# Antibody substitutions against a Micrococcaceae Mrr-like N-terminal domain

The binder, an antibody Fv, covers a mostly helical surface of the restriction system protein Mrr-like N-terminal domain-containing protein from Micrococcaceae. Exposed nonpolar side chains sit there among several acidic ones.

Target sequence: MTNAPDIAQWILDAIHKEKNVYQEAIVPRIAETFGDEWVYTNENGHPAINRDVLKSLRKLRDASVVWNREERCWSVVDAS

Starting Fv: VH: EVQLVESGGGLVQPGGSLRLSCAASGFTVGDYWIHWVRQAPGKGLEWVASIHLLIRDISYADSVKGRFTISADTSKNTAYLQMNSLRAEDTAVYYCARGSFSFSGDSPGRNRYWGQGTLVTVSS VL: DIQMTQSPSSLSASVGDRVTITCRASQSIKIALAWYQQKPGKAPKLLIYSASSLGSGVPSRFSGSRSGTDFTLTISSLQPEDFATYYCQQMPEPPYTFGQGTKVEIK

Backbone model:
């Protein structure tokens, strides 16, 4: 009922606090905090986040939060 | 079978040091969160420290910060809690526990596994 | 730091009773709360994670709920094996503080 959006907001809060958040570092934190059903190992053997959580994250984030596909990292860009 | 076995507890004088061990079997210690949780006699649970070796994430309770060091050695499949400058209020049963996620994909899911604990007594 | 205020500190109940235990967080922790059961001389056992999700092998008579920063553990029909001490723990970020515990005793 509140799981995917709540997890997404928690990730967003972490991104804003830490300024740079790598996906491989936050996956074990998601699993420990919310349970391992929200993470998985993808076909390439890399840790990955549940797609509903990612969908919620895309809805919740604004232009200040950017994804770097090459680095697999969320970063905060100063909008001011 | 996942097992955690704590050892290294005992009687120590204030200001002394002890090193606790958490020997793991049935999983690779570096792939999981490892926690130390303590319980003073007749008291509640207190989180002490956590480590995830692979992502290099370590944290401590304020009451032990600067005195205790959590570490893990994958070659021995063992986590450690180095306790320095011990005080009477550190007297407790110390448990180690394994968290839920593995990079190897070999996670048993929604379980937390705990050792049986090791007693540390800090007394004159 | 997030404080967890658990209540009551103890309660007496009979087999078959509905039991509720409450934890209040001093600030929002979203749904990131765990409940544990501990019997004397034993390590704690995980009951509930993410406020309302059952741990592996936990009987369905245990349930968890959330209202804002208030979290409730409910045992719908108390069984003899449920007499124990229960703890909540906040999970979103260190320090991962526990509540003070609730001892459930035979009436």
């Amino acid at each position: 009922m509140t799981n995917a959006p709540d997890i997404a907001q928690w990730i967003l809060d972490a991104i804003h606090k830490e300024k740079n958040v790598y996906q491989e570092a936050i996956v074990p934190r998601i699993a420990e905090t919310f349970g391992d059903e929200w993470v998985y190992t993808n076909e390439n053997g890399h840790p990955a986040i549940n797609r509903d959580v990612l969908k919620s994250l895309r809805k919740l984030r604004d232009a200040s939060v950017v994804w770097n596909r090459e680095e697999r990292c969320w970063s905060v860009v100063d909008a001011s | 079978e996942v097992q955690l076995v704590e050892s290294g507890g005992g009687l120590v004088q204030p200001g002394g040091s002890l090193r606790l061990s958490c020997a793991a079997s049935g999983f690779t210690v570096g792939d999981y969160w490892i926690h130390w949780v303590r319980q003073a006699p007749g008291k509640g649970l207190e989180w002490v420290a956590s480590i995830h070796l692979l992502i290099r994430d370590i944290s401590y309770a304020d009451s032990v910060k600067g005195r205790f060091t959590i570490s893990a050695d994958t070659s021995k499949n063992t986590a450690y809690l180095q306790m320095n400058s011990l005080r009477a209020e550190d007297t407790a049963v110390y448990y180690c526990a394994r968290g839920s996620f593995s990079f190897s994909g070999d996670s048993p899911g929604r379980n937390r596994y705990w050792g049986q604990g090791t007693l540390v007594t800090v007394s004159s | 730091d997030i404080q967890m205020t658990q209540s009551p500190s103890s309660l007496s109940a009979s087999v078959g009773d509905r039991v509720t235990i409450t934890c209040r967080a001093s600030q929002s922790i979203k749904i990131a709360l765990a409940w544990y059961q501990q019997k004397p001389g034993k390590a704690p056992k995980l009951l509930i994670y993410s406020a309302s999700s059952l741990g592996s092998g936990v009987p369905s008579r245990f349930s968890g709920s959330r209202s804002g920063t208030d979290f409730t553990l409910t045992i719908s029909s108390l069984q003899p094996e449920d007499f124990a001490t229960y703890y909540c723990q906040q999970m979103p970020e260190p320090p991962y503080t526990f509540g003070q515990g609730t001892k459930v005793e035979i009436k």

Numbering is sequential along each chain, rather than by an antibody scheme. All structures and binding changes here are computed predictions, not observations.

At the start, the heavy chain covers target P28 through E32, while the light chain meets target T33, F34 and the N-terminal helical region. Each design is built on the incumbent, the best so far, and compared with it.

## Heavy-chain W33F + F101W, light-chain K30H + S53N

This design is a better predicted binder and becomes the incumbent. Heavy-chain F33 gives up a hydrogen bond to the target P28 backbone but still rests against P28, R29 and E32. The larger heavy-chain W101 keeps target V27, P28, A31 and V39 and also reaches D36. Light-chain H30 trades a salt bridge with target D13 for packing against D6 and W10, while light-chain N53 only grazes target E37. Broader packing may outweigh the lost polar bonds, though no substitution is isolated.

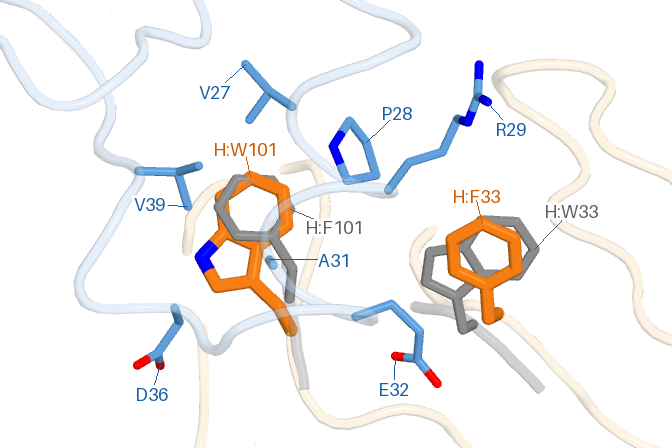
Heavy-chain F101W and W33F near target P28, E32 and V39, with old side chains gray, new ones orange and target residues blue. Here and below, any dashes link polar atoms that lie close in one sampled model; the text goes by what most predictions agree on, which may be fewer bonds.

## Heavy-chain S107A + R110L + R112P, light-chain N53R

The result is a poorer predicted binder. In CDR-H3, R110 and R112 lose their salt bridges to target D36, E37 and E32, and A107 makes no lasting contact. Light-chain R53 pairs with target E37, apparently too little compensation for this acidic patch.

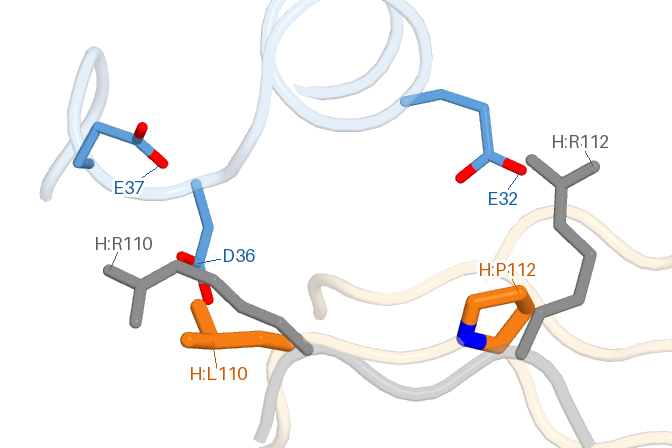
Heavy-chain R110L and R112P with target E32, D36 and E37.

## Heavy-chain R110K + R112V, light-chain S50A + M91E

These substitutions make a much poorer predicted binder. Heavy-chain K110 stays positive but leaves target D36 and E37 for the E32 backbone, and heavy-chain V112 loses its salt bridge. Light-chain A50 cannot hydrogen-bond to the target F34 backbone as serine does, and light-chain E91 replaces packing against target T33 with a backbone hydrogen bond. Lost charge pairing is one plausible cause.

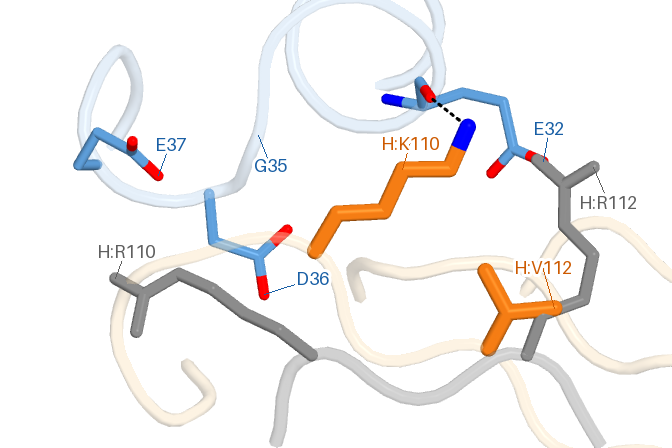
Heavy-chain R110K and R112V beside target E32, D36 and E37.

## Heavy-chain F103G + S107D + R110Y + R112P

This is a far poorer predicted binder, with no reliable placement on the target. The substitutions remove a ring that lies against target E24, P28 and P47, remove two salt-bridging arginines, and add an acid near target D36. Their separate effects are unknown.

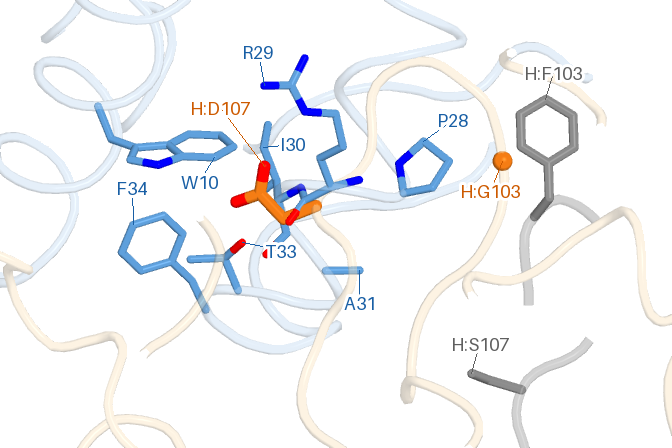
Heavy-chain F103G and S107D laid onto the earlier design's pose, with target P28, R29 and F34.

## Heavy-chain D57H + G109K

The pair gives a better predicted binder and is carried forward. In CDR-H2, H57 packs against target R29 where aspartate formed a salt bridge. Heavy-chain K109 has no persistent contact, whereas glycine brushed target D36. The contacts do not explain the gain, although a more positive binder may suit the acidic surface.

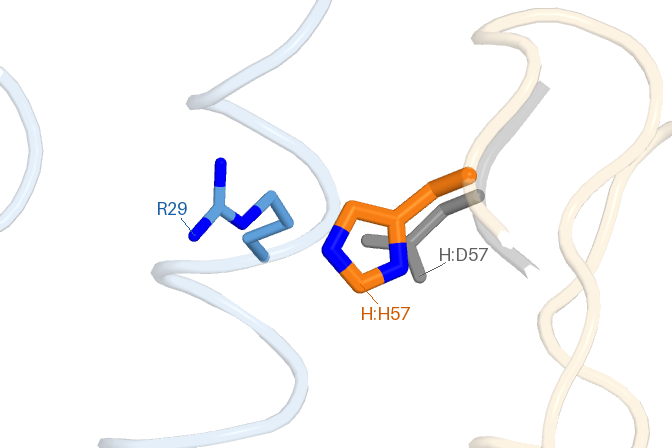
Heavy-chain D57H next to target R29.

## Heavy-chain R112N + light-chain P92L

The design is a comparable predicted binder, so the incumbent stays. Heavy-chain N112 loses the salt bridge to target E32. Light-chain L92 keeps its backbone hydrogen bond to target W10 and adds packing against W10 and F34. Either the effects cancel or both are small.

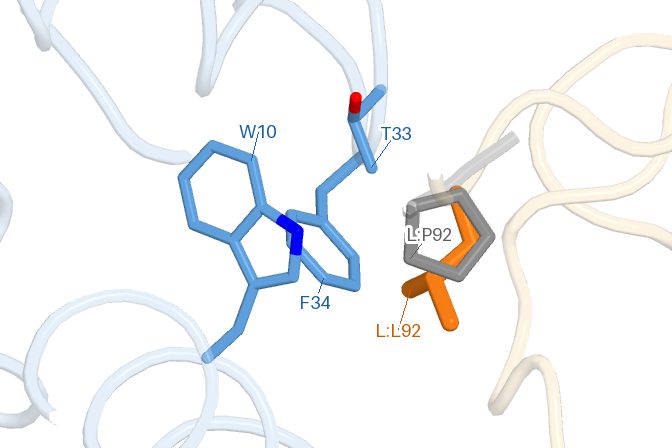
Light-chain P92L among target W10, T33 and F34.

## Heavy-chain F33M + S100W + R112T, light-chain A32R

A much poorer predicted binder results, and its pose is too uncertain for contacts to be read. In the incumbent, heavy-chain F33, S100 and R112 all meet target E32, and light-chain A32 sits against target T33 and F34. Replacing the small serine and alanine with bulky residues may crowd the interface.

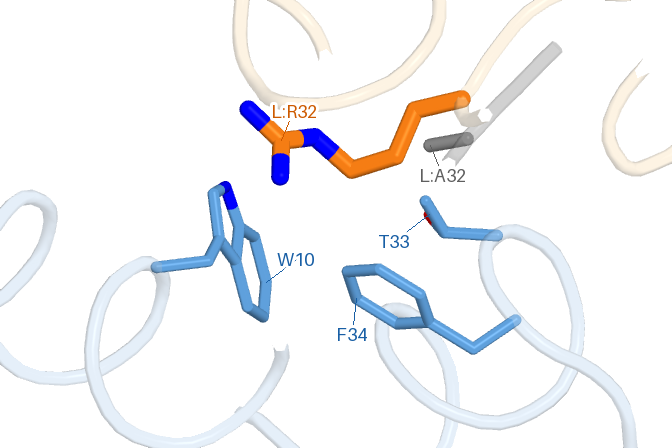
Light-chain A32R with target W10, T33 and F34.

## Light-chain G55A + P92S

This better predicted binder becomes the incumbent. Light-chain position 55 stays clear of the target, and S92 keeps proline's backbone hydrogen bond to target W10. Nearby, light-chain H30 leaves target D6 and hydrogen-bonds to D13, while light-chain I31 and Y49 pick up target D6 and F34, respectively. The benefit may be indirect, through resettled loops.

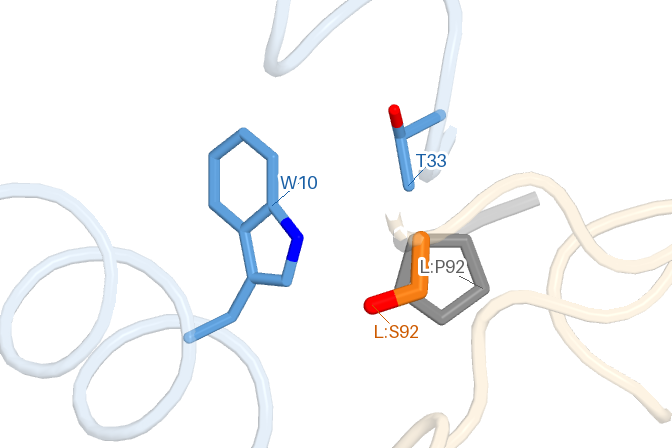
Light-chain P92S beside target W10 and T33.

## Light-chain I31Q + S50P

Together these give a far poorer predicted binder. Light-chain Q31 abandons target N3, D6 and F34 for M1 and T2. Light-chain P50 still touches target F34 but cannot donate a hydrogen bond to its backbone. Light-chain A32 and Y49 also lose target F34, suggesting that enclosing this ring matters.

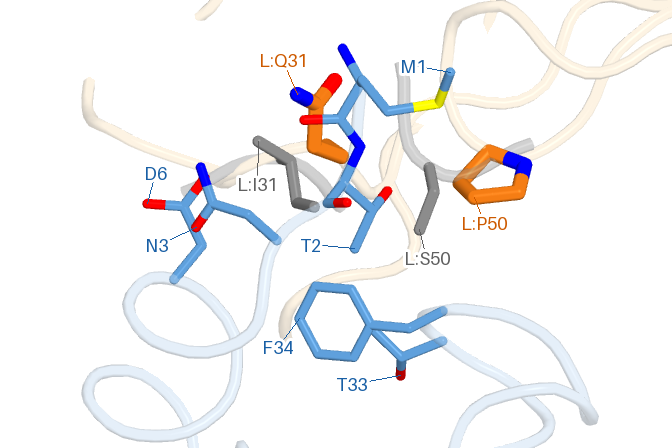
Light-chain I31Q and S50P with target M1, N3, D6 and F34.

## Heavy-chain D31G + H57D, light-chain H30K + S92P

The outcome is a poorer predicted binder. Heavy-chain position 31 makes no contact either way, and the other substitutions restore starting residues. Heavy-chain D57 regains its salt bridge to target R29, but light-chain K30 touches only target D6, losing Q9, W10 and D13. Light-chain P92 keeps the backbone bond. Histidine may fit that helix better than lysine.

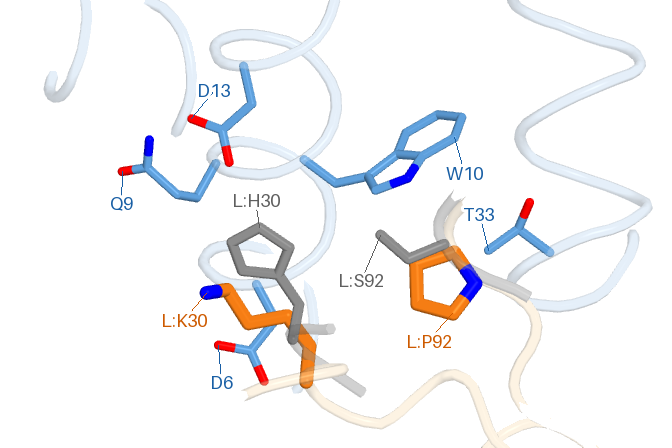
Light-chain H30K and S92P near target D6, Q9, W10 and D13.

## Heavy-chain F33E + S100A

This design is a much poorer predicted binder. Heavy-chain E33 replaces aromatic packing against target P28, R29 and E32 with a negative charge close to E32, and heavy-chain H35 loses its hydrogen bond there. Heavy-chain A100 retains its backbone bond, so repulsion and lost packing are the likelier causes.

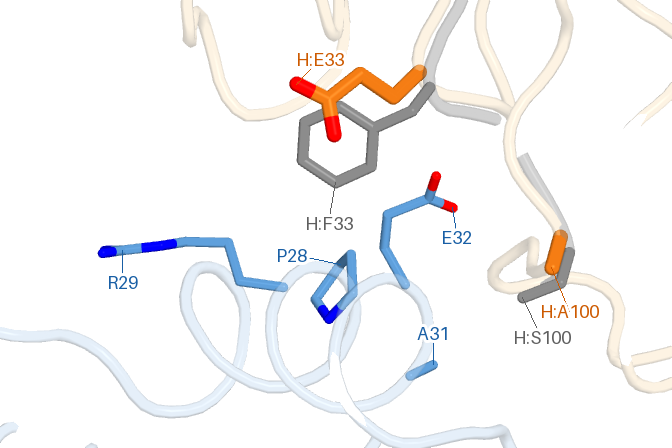
Heavy-chain F33E and S100A around target P28, R29 and E32.

## Heavy-chain W101F + light-chain S92P

These reversions yield a poorer predicted binder. Heavy-chain F101 slides off target V27, P28 and V39 toward E32 and G35. Light-chain P92 still bonds to target W10, but light-chain H30 loses target D13. Reduced nonpolar coverage and a shifted light chain could both contribute.

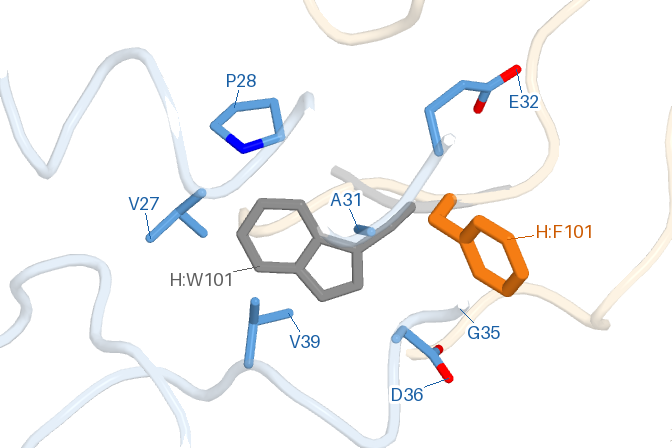
Heavy-chain W101F with target V27, P28, G35 and V39.

## Heavy-chain I55L + H57N

The pair makes a poorer predicted binder. Heavy-chain L55 keeps target A25 and P28 but loses R29, which heavy-chain N57 scarcely reaches. Arginine's long side chain offers a packing surface, and uncovering it may be the cost.

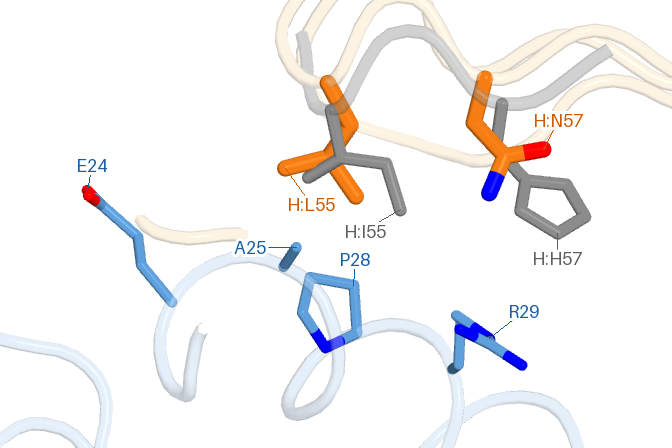
Heavy-chain I55L and H57N beside target A25, P28 and R29.

## Heavy-chain G99E + S107P

Here the design is a far poorer predicted binder. Heavy-chain E99 puts a carboxylate near target E32, which glycine only skimmed. The pose shifts, and heavy-chain F33 and H35 both lose E32. Repulsion is a likely cause, though heavy-chain P107, itself out of contact, could also reshape the loop.

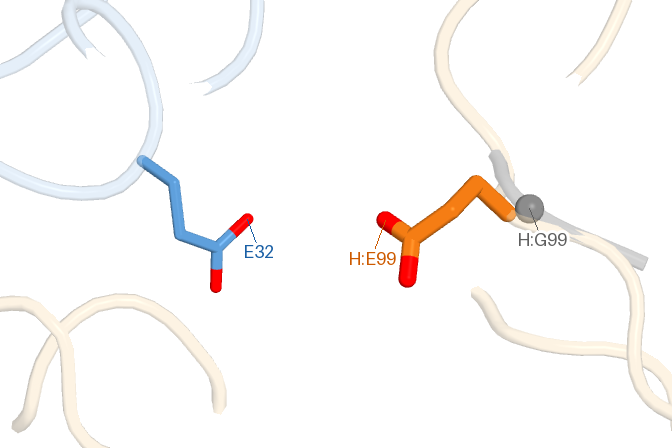
Heavy-chain G99E near target E32, with the old binder laid onto the new pose.

## Heavy-chain H57I + light-chain N53S

This is about as good a predicted binder, and the incumbent stands. Heavy-chain I57 packs against target R29 as histidine does, suggesting that the position needs bulk more than a particular ring. Light-chain position 53 remains peripheral.

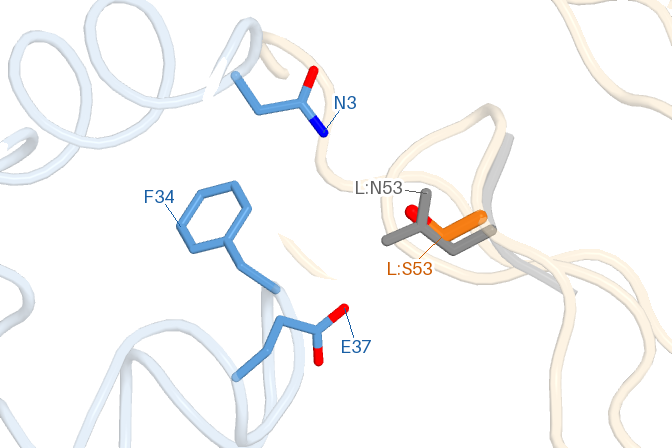
Light-chain N53S with target N3, F34 and E37.

## Heavy-chain F103R + S107Y

Neither a better nor a poorer predicted binder emerges, and the incumbent is kept. Heavy-chain R103 exchanges packing against target P47 for a backbone hydrogen bond to T41, and heavy-chain Y107 remains out of contact. This edge appears tolerant.

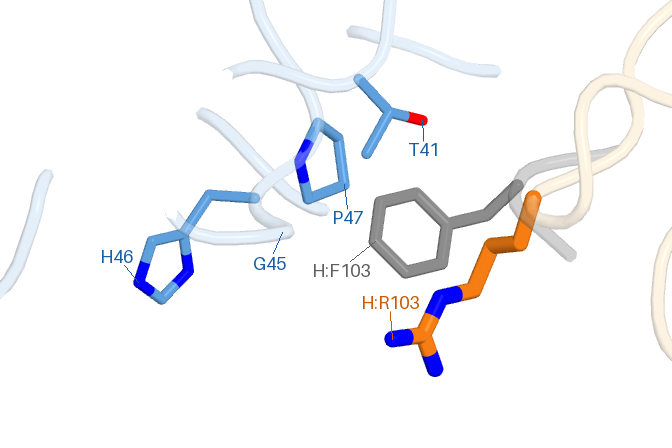
Heavy-chain F103R beside target T41 and P47.

## What this target wants

The best design carries heavy-chain W33F + D57H + F101W + G109K and light-chain K30H + S53N + G55A + P92S. It is a far better predicted binder than the start, with a confidently modelled interface.

Final Fv: VH: EVQLVESGGGLVQPGGSLRLSCAASGFTVGDYFIHWVRQAPGKGLEWVASIHLLIRHISYADSVKGRFTISADTSKNTAYLQMNSLRAEDTAVYYCARGSWSFSGDSPKRNRYWGQGTLVTVSS VL: DIQMTQSPSSLSASVGDRVTITCRASQSIHIALAWYQQKPGKAPKLLIYSASNLASGVPSRFSGSRSGTDFTLTISSLQPEDFATYYCQQMSEPPYTFGQGTKVEIK

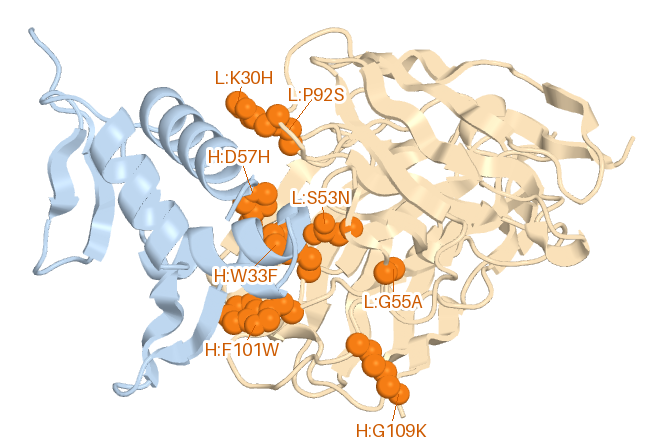
The final complex, target pale blue and binder pale orange, with side chains that differ from the start as orange spheres.

Because substitutions come in groups, preferences at single positions are inferences. The predictions favor broad packing over target V27, P28, R29, A31 and V39, supplied by aromatic heavy-chain F33 and W101, branched I55 and a space-filling histidine or isoleucine at 57.

At the target's acids, they favor hydrogen-bond donors and positive charge: heavy-chain H35 at E32, and heavy-chain R110 at D36 and E37. Heavy-chain R112 also pairs with target E32 but can be replaced in at least one context.

On the light chain, they favor nonpolar I31, small A32 and hydrogen-bonding S50 around target F34, with H30 and S92 facing the helix that bears target W10.

They disfavor acids at heavy-chain 33 or 99, bulk at heavy-chain 100 together with light-chain 32, and substitutions that uncover target R29 or F34.